Tuning a minibinder against a bacterial thioesterase domain

The starting design is a 67-residue minibinder with a helix and three strands. It lays its sheet against the target, a bacterial thioesterase domain-containing protein.

Target sequence: MDEFPENAVEMINELLGGFNKSMGLHFVKAAPNEFIAEIEINERHLQPYGIVHGGVYSGMIETLCSTGAALNVFSEGKSAVGLENTTSFLRAVRSGTLRCTARPVLTGRRSHVWEAQVTDDRDRLVATGRVRLMVLEPGSEADGITVELNRNSER

Starting binder sequence: SRKRTIKPVLSFQVPADGVTKADVEAEAERLAEELSRPNAPVKVLAVWKSRGYWTAVMVRYIIEDVD

Predicted structure:
């Protein structure tokens, strides 16, 4: 049985940084089969004509799909990196909250496919996307610092 | 004052056979204390078991004074 930690949402939000933090991305659900995150729209998200930049949608979809894949393989010491992101923009948005929901489509040994939908605060579909990811074996240089726990003299 | 978080993520996995959650939590807390510095504490974020392994995740924060 695959388990996530009871504080998975807190853990993910603590680990967000860089681009995702700059976008104001905030996760609200993390389960093996469903991830949900939100952005409160403000000026930094808008392209020059005053609608949300397409890159915000692509960025949300990339992050949720990548996070979903990575966390699902993390206990095996594996990681995931995006290979392809296809996003369709369906409705212009100027303000409010964007909600992205991601679910796995295929969770293979070597690759994952995840899909996501973005809705506005009236639950209208404003973007959809699909991300293909490669599963990386342990020892790839995608992770942070690894600490050895079970040296004989330490336990 | 305002905190800033600059995170190298620290993690480890150990086989779960013969190892309890409390064992892993204690080791993670010990490592967090050992690795901490006055303005850069390390905190344990999560410990959980999946697929025969325990996983622990820790993060280093960088605390800066802000007026």
């Amino acid at each position: 049985m695959d388990e996530f930690p009871e504080n998975a949402v807190e853990m993910i939000n603590e680990l967000l940084g860089g681009f995702n933090k700059s976008m104001g991305l905030h996760f609200v659900k993390a389960a093996p089969n469903e991830f949900i995150a939100e952005i409160e729209i403000n000026e930094r998200h808008l392209q020059p004509y005053g609608i949300v930049h397409g890159g915000v949608y692509s960025g949300m979809i990339e992050t949720l799909c990548s996070t979903g894949a990575a966390l699902n393989v993390f206990s095996e010491g594996k990681s995931a990196v995006g290979l392809e992101n296809t996003t369709s923009f369906l409705r212009a948005v100027r303000s409010g909250t964007l909600r992205c929901t991601a679910r796995p489509v295929l969770t293979g040994r070597r690759s994952h496919v995840w899909e996501a939908q973005v809705t506005d605060d009236r639950d209208r579909l404003v973007a959809t996307g699909r991300v293909r990811l490669m599963v990386l074996e342990p020892g790839s240089e995608a992770d942070g610092i690894t600490v050895e726990l079970n040296r004989n003299s330490e336990r | 004052s305002r905190k800033r978080t600059i995170k190298p993520v620290l993690s480890f996995q150990v086989p779960a056979d013969g190892v309890t959650k409390a064992d892993v939590e204690a080791e993670a807390e010990r490592l967090a204390e050992e690795l901490s510095r006055p303005n850069a504490p390390v905190k344990v974020l999560a410990v959980w078991k999946s697929r025969g392994y325990w996983t622990a995740v820790m993060v280093r924060y960088i605390i800066e004074d802000v007026d």

The binder's second and third strands cover a largely hydrophobic patch formed by target F4, P5, M11, L15 and F74, with acidic residues around the rim. Its first strand and helix meet a target loop carrying I145, V147 and L149. All structures and binding effects here come from computation, not measurement. Each mutant is built on the best design so far and compared with it.

What does T55→S do in the third strand? Result: it is predicted to improve binding, and it is kept. Both side chains rest against target F74, and serine retains the hydroxyl while dropping a methyl group. The contacts do not explain the gain.

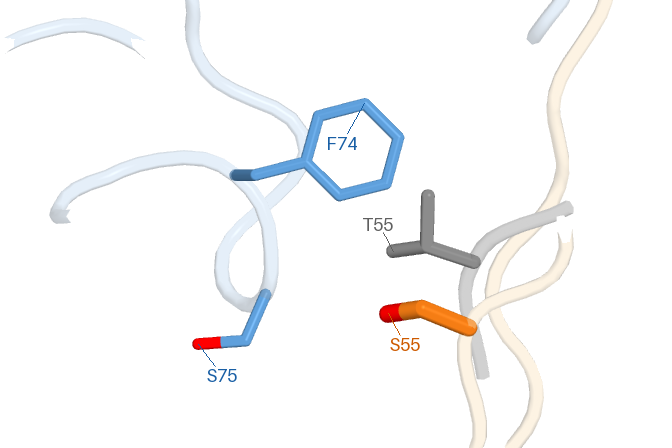
T55→S beside target F74 and S75, with the old side chain gray, the new one orange and target residues blue. Each close-up shows one of several predicted models, with close polar atoms joined by dashes; the text counts only contacts that most of the models share.

How does R30→Y + A46→K, in the helix and second strand, fare? Result: it ranks far worse. No reliable bound structure emerges. Binder R30 has no lasting target contact, whereas A46 sits against target P5 and M11. A long, charged lysine may not fit there, though either substitution could be responsible.

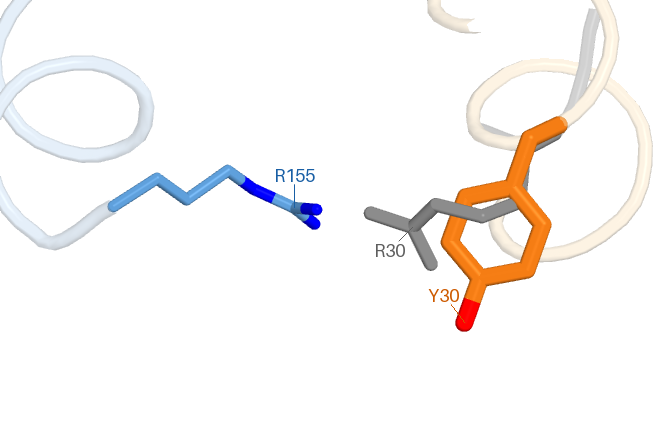
R30→Y overlaid on the earlier design's pose, with target R155.

What about V9→M + R51→K, in the first strand and a loop? Result: predicted affinity rises, and both carry forward. Valine only grazes target L15, but the longer methionine reaches both L15 and F74. Lysine preserves the salt bridge to target E76 and adds a hydrogen bond to the target's N72 backbone. Binder W48 also gains one to the target's E3 backbone. Either substitution could supply the benefit.

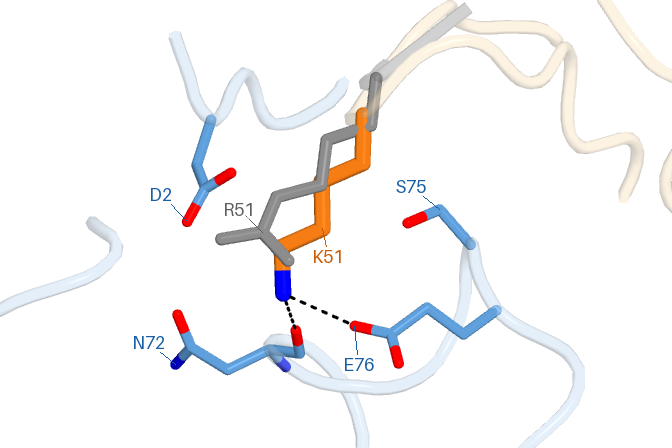
R51→K with target D2, N72, S75 and E76.

Does Q13→N + S50→N, in the first and second strands, change the ranking? Result: it scores below the best design so far. The shorter amide at 13 still bonds to the target's F74 backbone. The asparagine at 50 bonds to the target's E3 backbone, while binder W48 loses its own bond there. The binder also moves, trading contacts along the target loop, so the cause is unclear.

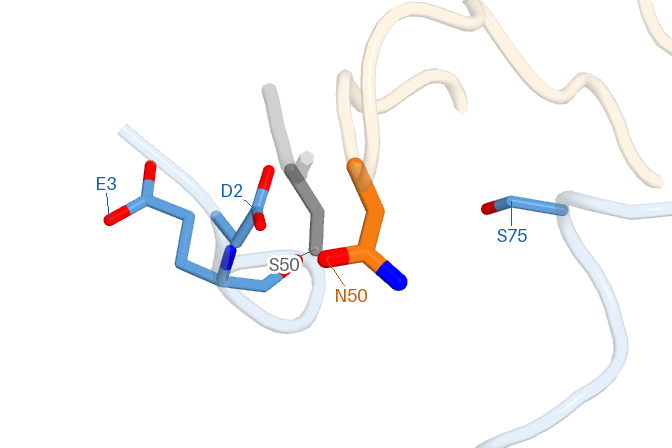
S50→N with target D2, E3 and S75.

What happens with L45→F + Y61→A, in the second and third strands? Result: predicted affinity falls sharply. Leucine lies against target M11, E14 and L15, but phenylalanine leaves L15 for target N7 and E10. Alanine gives up the tyrosine's hydrogen bond to target E14, and the binder settles differently. Both losses plausibly matter.

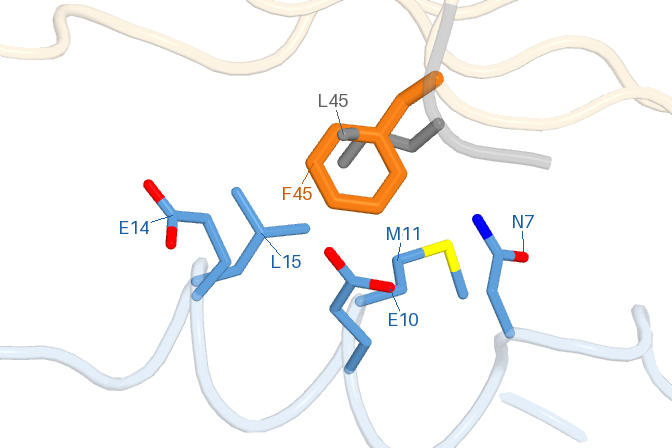
L45→F with target N7, E10, M11, E14 and L15.

How does L10→D + Y53→F, in the first and third strands, compare? Result: it is predicted to impair binding. Position 10 still touches target V147, but now presents a charge to a hydrophobic side chain, a likely penalty. Either ring at 53 merely brushes target S75. The binder shifts, and its W48 loses touch with target L71.

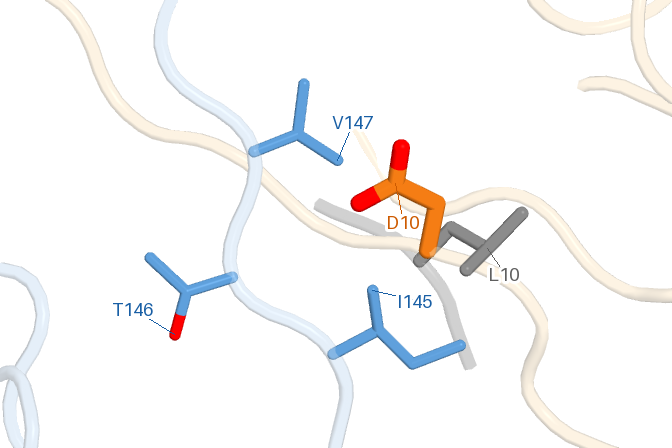
L10→D with target I145, T146 and V147.

And L35→W + A46→P, in the helix and second strand? Result: it scores far below the best design so far. The complex cannot be modelled with confidence. Proline, replacing an alanine beside target P5, lacks a backbone NH and may distort the strand. Tryptophan adds considerable bulk where leucine only skims target V147. Either could be disruptive.

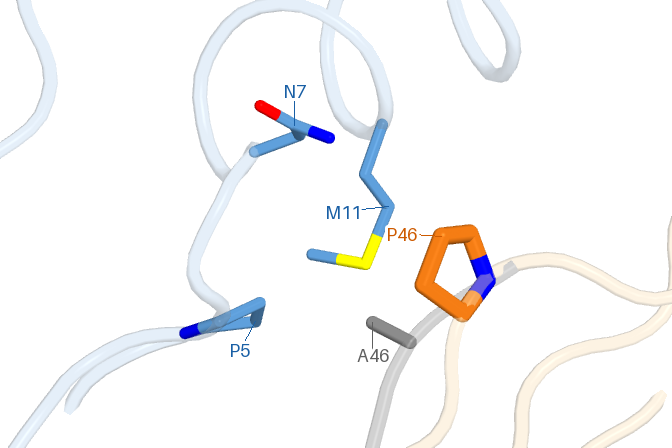
A46→P with target P5, N7 and M11.

Where does M9→Q + A46→S rank? Result: worse than the best design so far. Serine stays against target P5 and adds a hydrogen bond to target N7. Glutamine, however, loses methionine's hold on target L15 and F74, and the binder repositions. Giving up that hydrophobic contact seems the likelier cost.

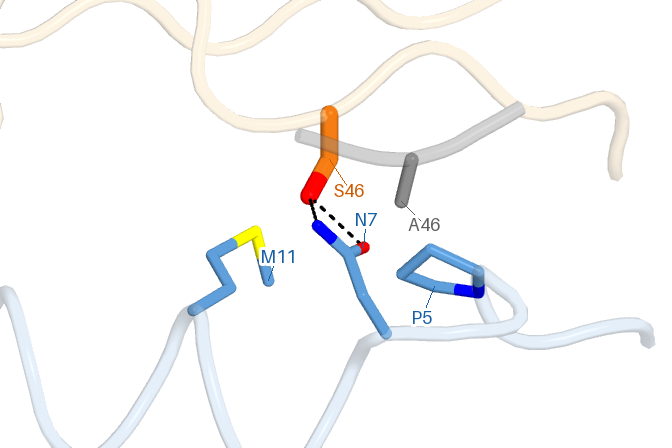
A46→S with target P5, N7 and M11.

What of P8→Q + A46→S? Result: the pair is predicted to improve binding and is carried forward. Serine again bonds to target N7, and it touches target P5 and M11. In the first strand, glutamine lightly meets target V147, where proline has no consistent contact. Since serine appears in both this mutant and the previous one, the contrast points to the value of binder M9, a benefit from Q8, or both.

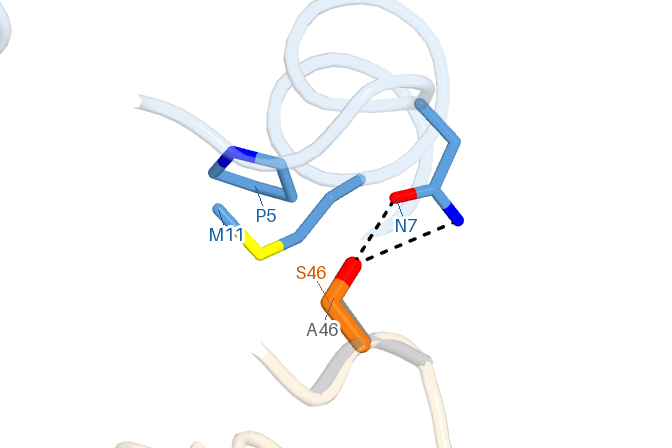
A46→S, here paired with P8→Q, with target P5, N7 and M11.

What does L45→V do alone? Result: predicted affinity falls. Valine keeps the backbone hydrogen bond to target N7 and the contact with target M11, but no longer reaches target E14 or L15. Being hydrophobic is apparently not enough here without leucine's length.

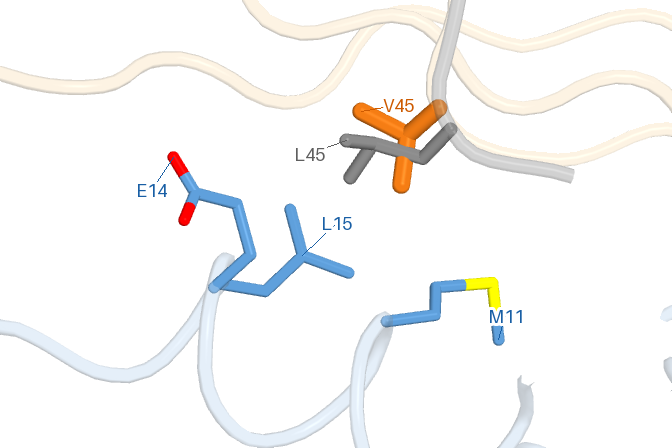
L45→V with target M11, E14 and L15.

How does V14→T + L45→Y fare? Result: it ranks worse. Threonine, in the first strand, picks up target L149, and tyrosine forms a hydrogen bond to target E14. Like phenylalanine, though, the ring lies toward target E10 and misses L15. Binder S46 also loses target M11, and W48 loses target L71. The new contacts seem not to repay the lost packing.

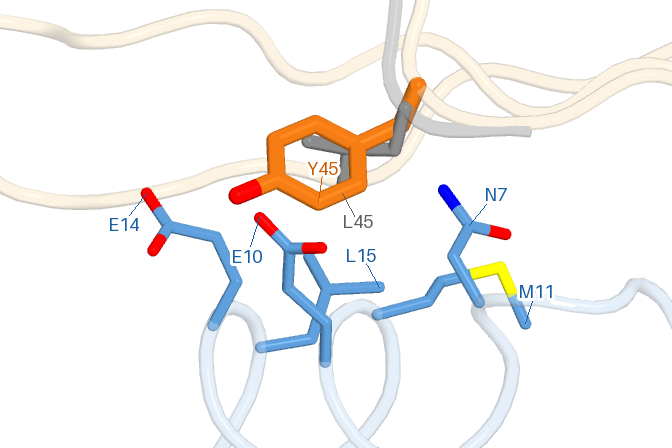
L45→Y with target N7, E10, M11, E14 and L15.

What is the effect of K7→N in the first strand? Result: predicted binding is essentially unchanged, and lysine stays. Lysine bonds to the backbone of target E14 and L16, while asparagine keeps only the E14 bond. Neither the charge nor the L16 bond appears essential.

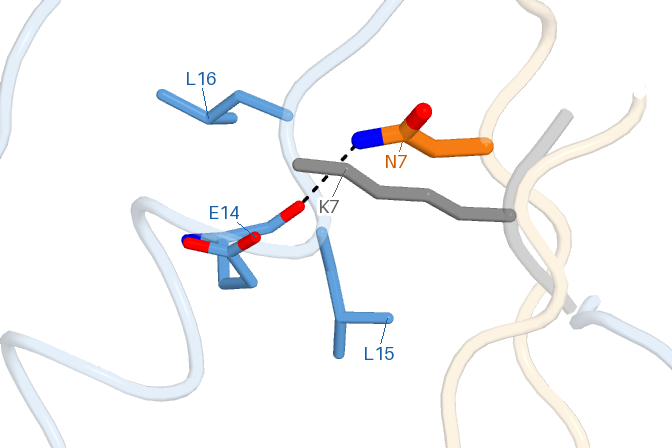
K7→N with target E14, L15 and L16.

What about K21→E + Y53→R, in the helix and third strand? Result: it scores above the best design so far, and both are kept. Arginine forms a hydrogen bond to the backbone of target S75, which tyrosine hardly reaches. Binder L31 gains contact with target V147, though K51 loses its bond to target N72. Binder position 21 stays off the interface, so arginine is the more visible explanation, but it is not tested alone.

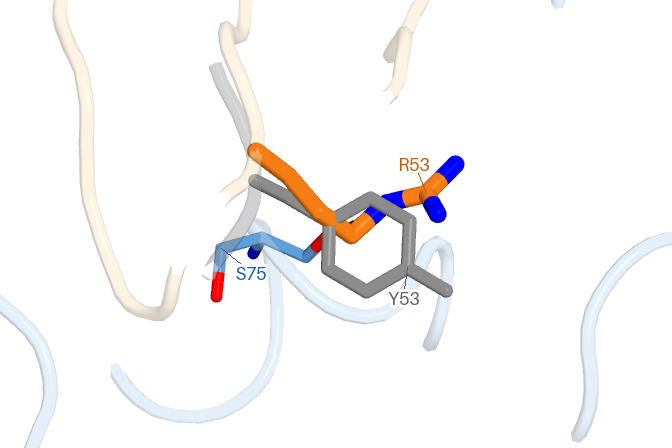
Y53→R with target S75.

How does R30→H + L45→T compare? Result: it is predicted to impair binding severely. Neither residue at 30 holds a target contact. Threonine, like valine, keeps the backbone bond to target N7 and touches target M11 but loses E14 and L15. It also brings a hydroxyl to a hydrophobic spot, making it the likelier cause. Elsewhere, binder K51 loses its salt bridge to target D2.

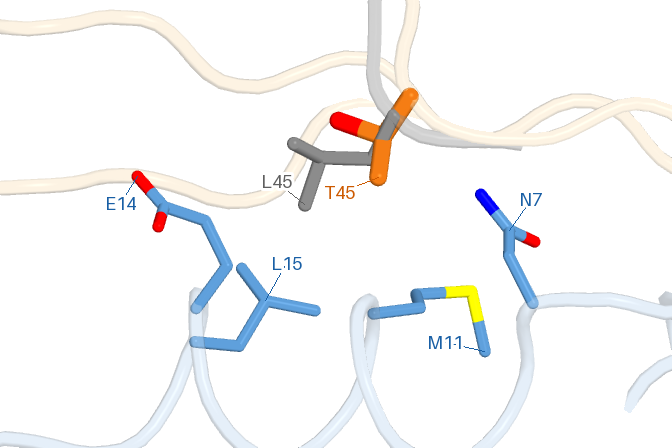
L45→T with target N7, M11, E14 and L15.

What happens with K49→G + V57→T, in the second and third strands? Result: predicted affinity drops. The contacts hardly change: position 49 skims target E3, and 57 lies against target M11 and F74. Threonine may be too polar for those neighbors, or glycine may loosen the strand.

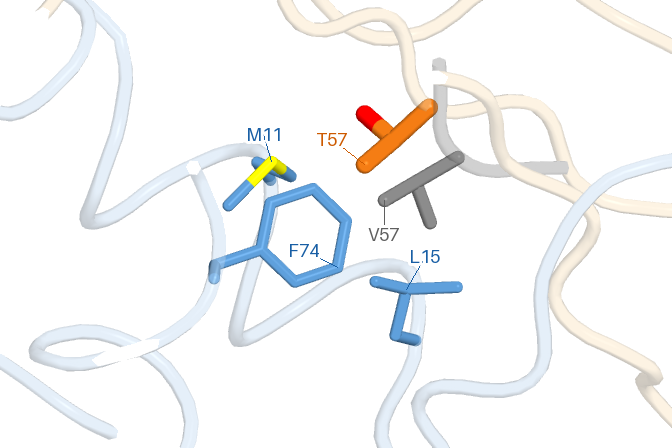
V57→T with target M11, L15 and F74.

What does S46→I do alone? Result: it ranks far worse. Isoleucine still touches target P5 and M11 but cannot make serine's hydrogen bond to target N7. Binder L45 loses its backbone bond to that same residue, and W48 its bond to target E3. The branched side chain probably pries the strand away from the target.

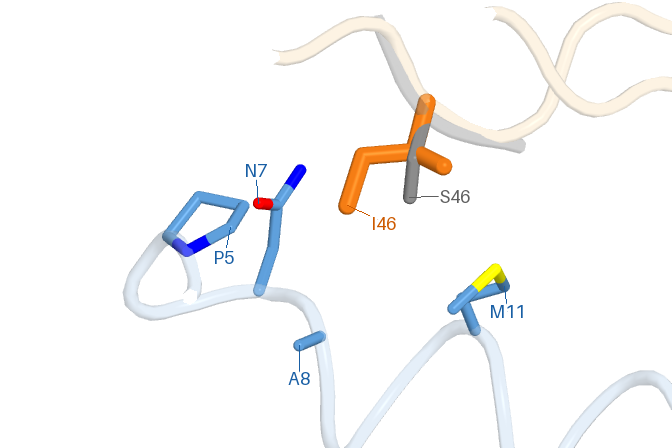
S46→I with target P5, N7, A8 and M11.

The best design overall comes from the K21→E + Y53→R mutant and also carries T55→S, V9→M, R51→K, P8→Q and A46→S. It ranks far better than the start, and its interface is predicted with confidence.

Final binder sequence: SRKRTIKQMLSFQVPADGVTEADVEAEAERLAEELSRPNAPVKVLSVWKSKGRWSAVMVRYIIEDVD

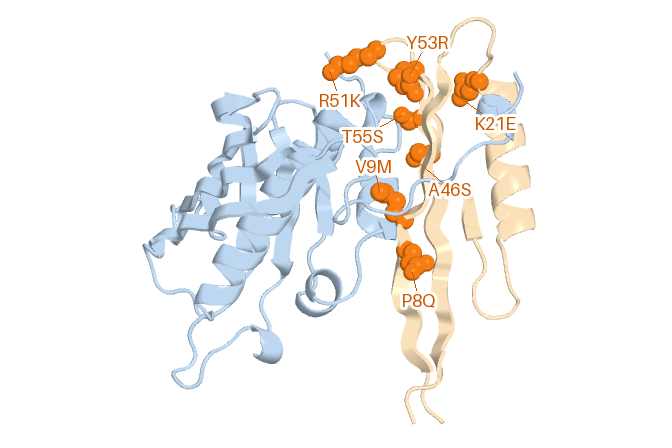
The final complex, with the target pale blue, the binder pale orange and side chains that differ from the start as orange spheres.

Against this target, the predictions favor a sheet that covers the hydrophobic patch with well-fitted nonpolar side chains. Leucine suits binder position 45, since every replacement loses target L15 and appears in a mutant that ranks worse. Methionine at 9 spans target L15 and F74, and valine at 57 meets M11 and F74. Binder W48, never substituted, stretches across target F4, P5, M11, L71 and F74. Small residues fit best at 46 and 55, with serine at 46 bonding to target N7.

Around that center, the favored design uses polar groups: K51 for target D2 and E76, R53 for the target's S75 backbone, and Y61 for target E14. Binder S11 pairs its backbone with the target loop, whose I145, V147 and L149 meet binder L10, L31 and F12.

The predictions argue most clearly against shortening L45 or putting a bulky residue at 46. Mutants with several substitutions also suggest avoiding rings at 45, proline at 46, and polar or charged side chains at 9, 10, 45 and 57.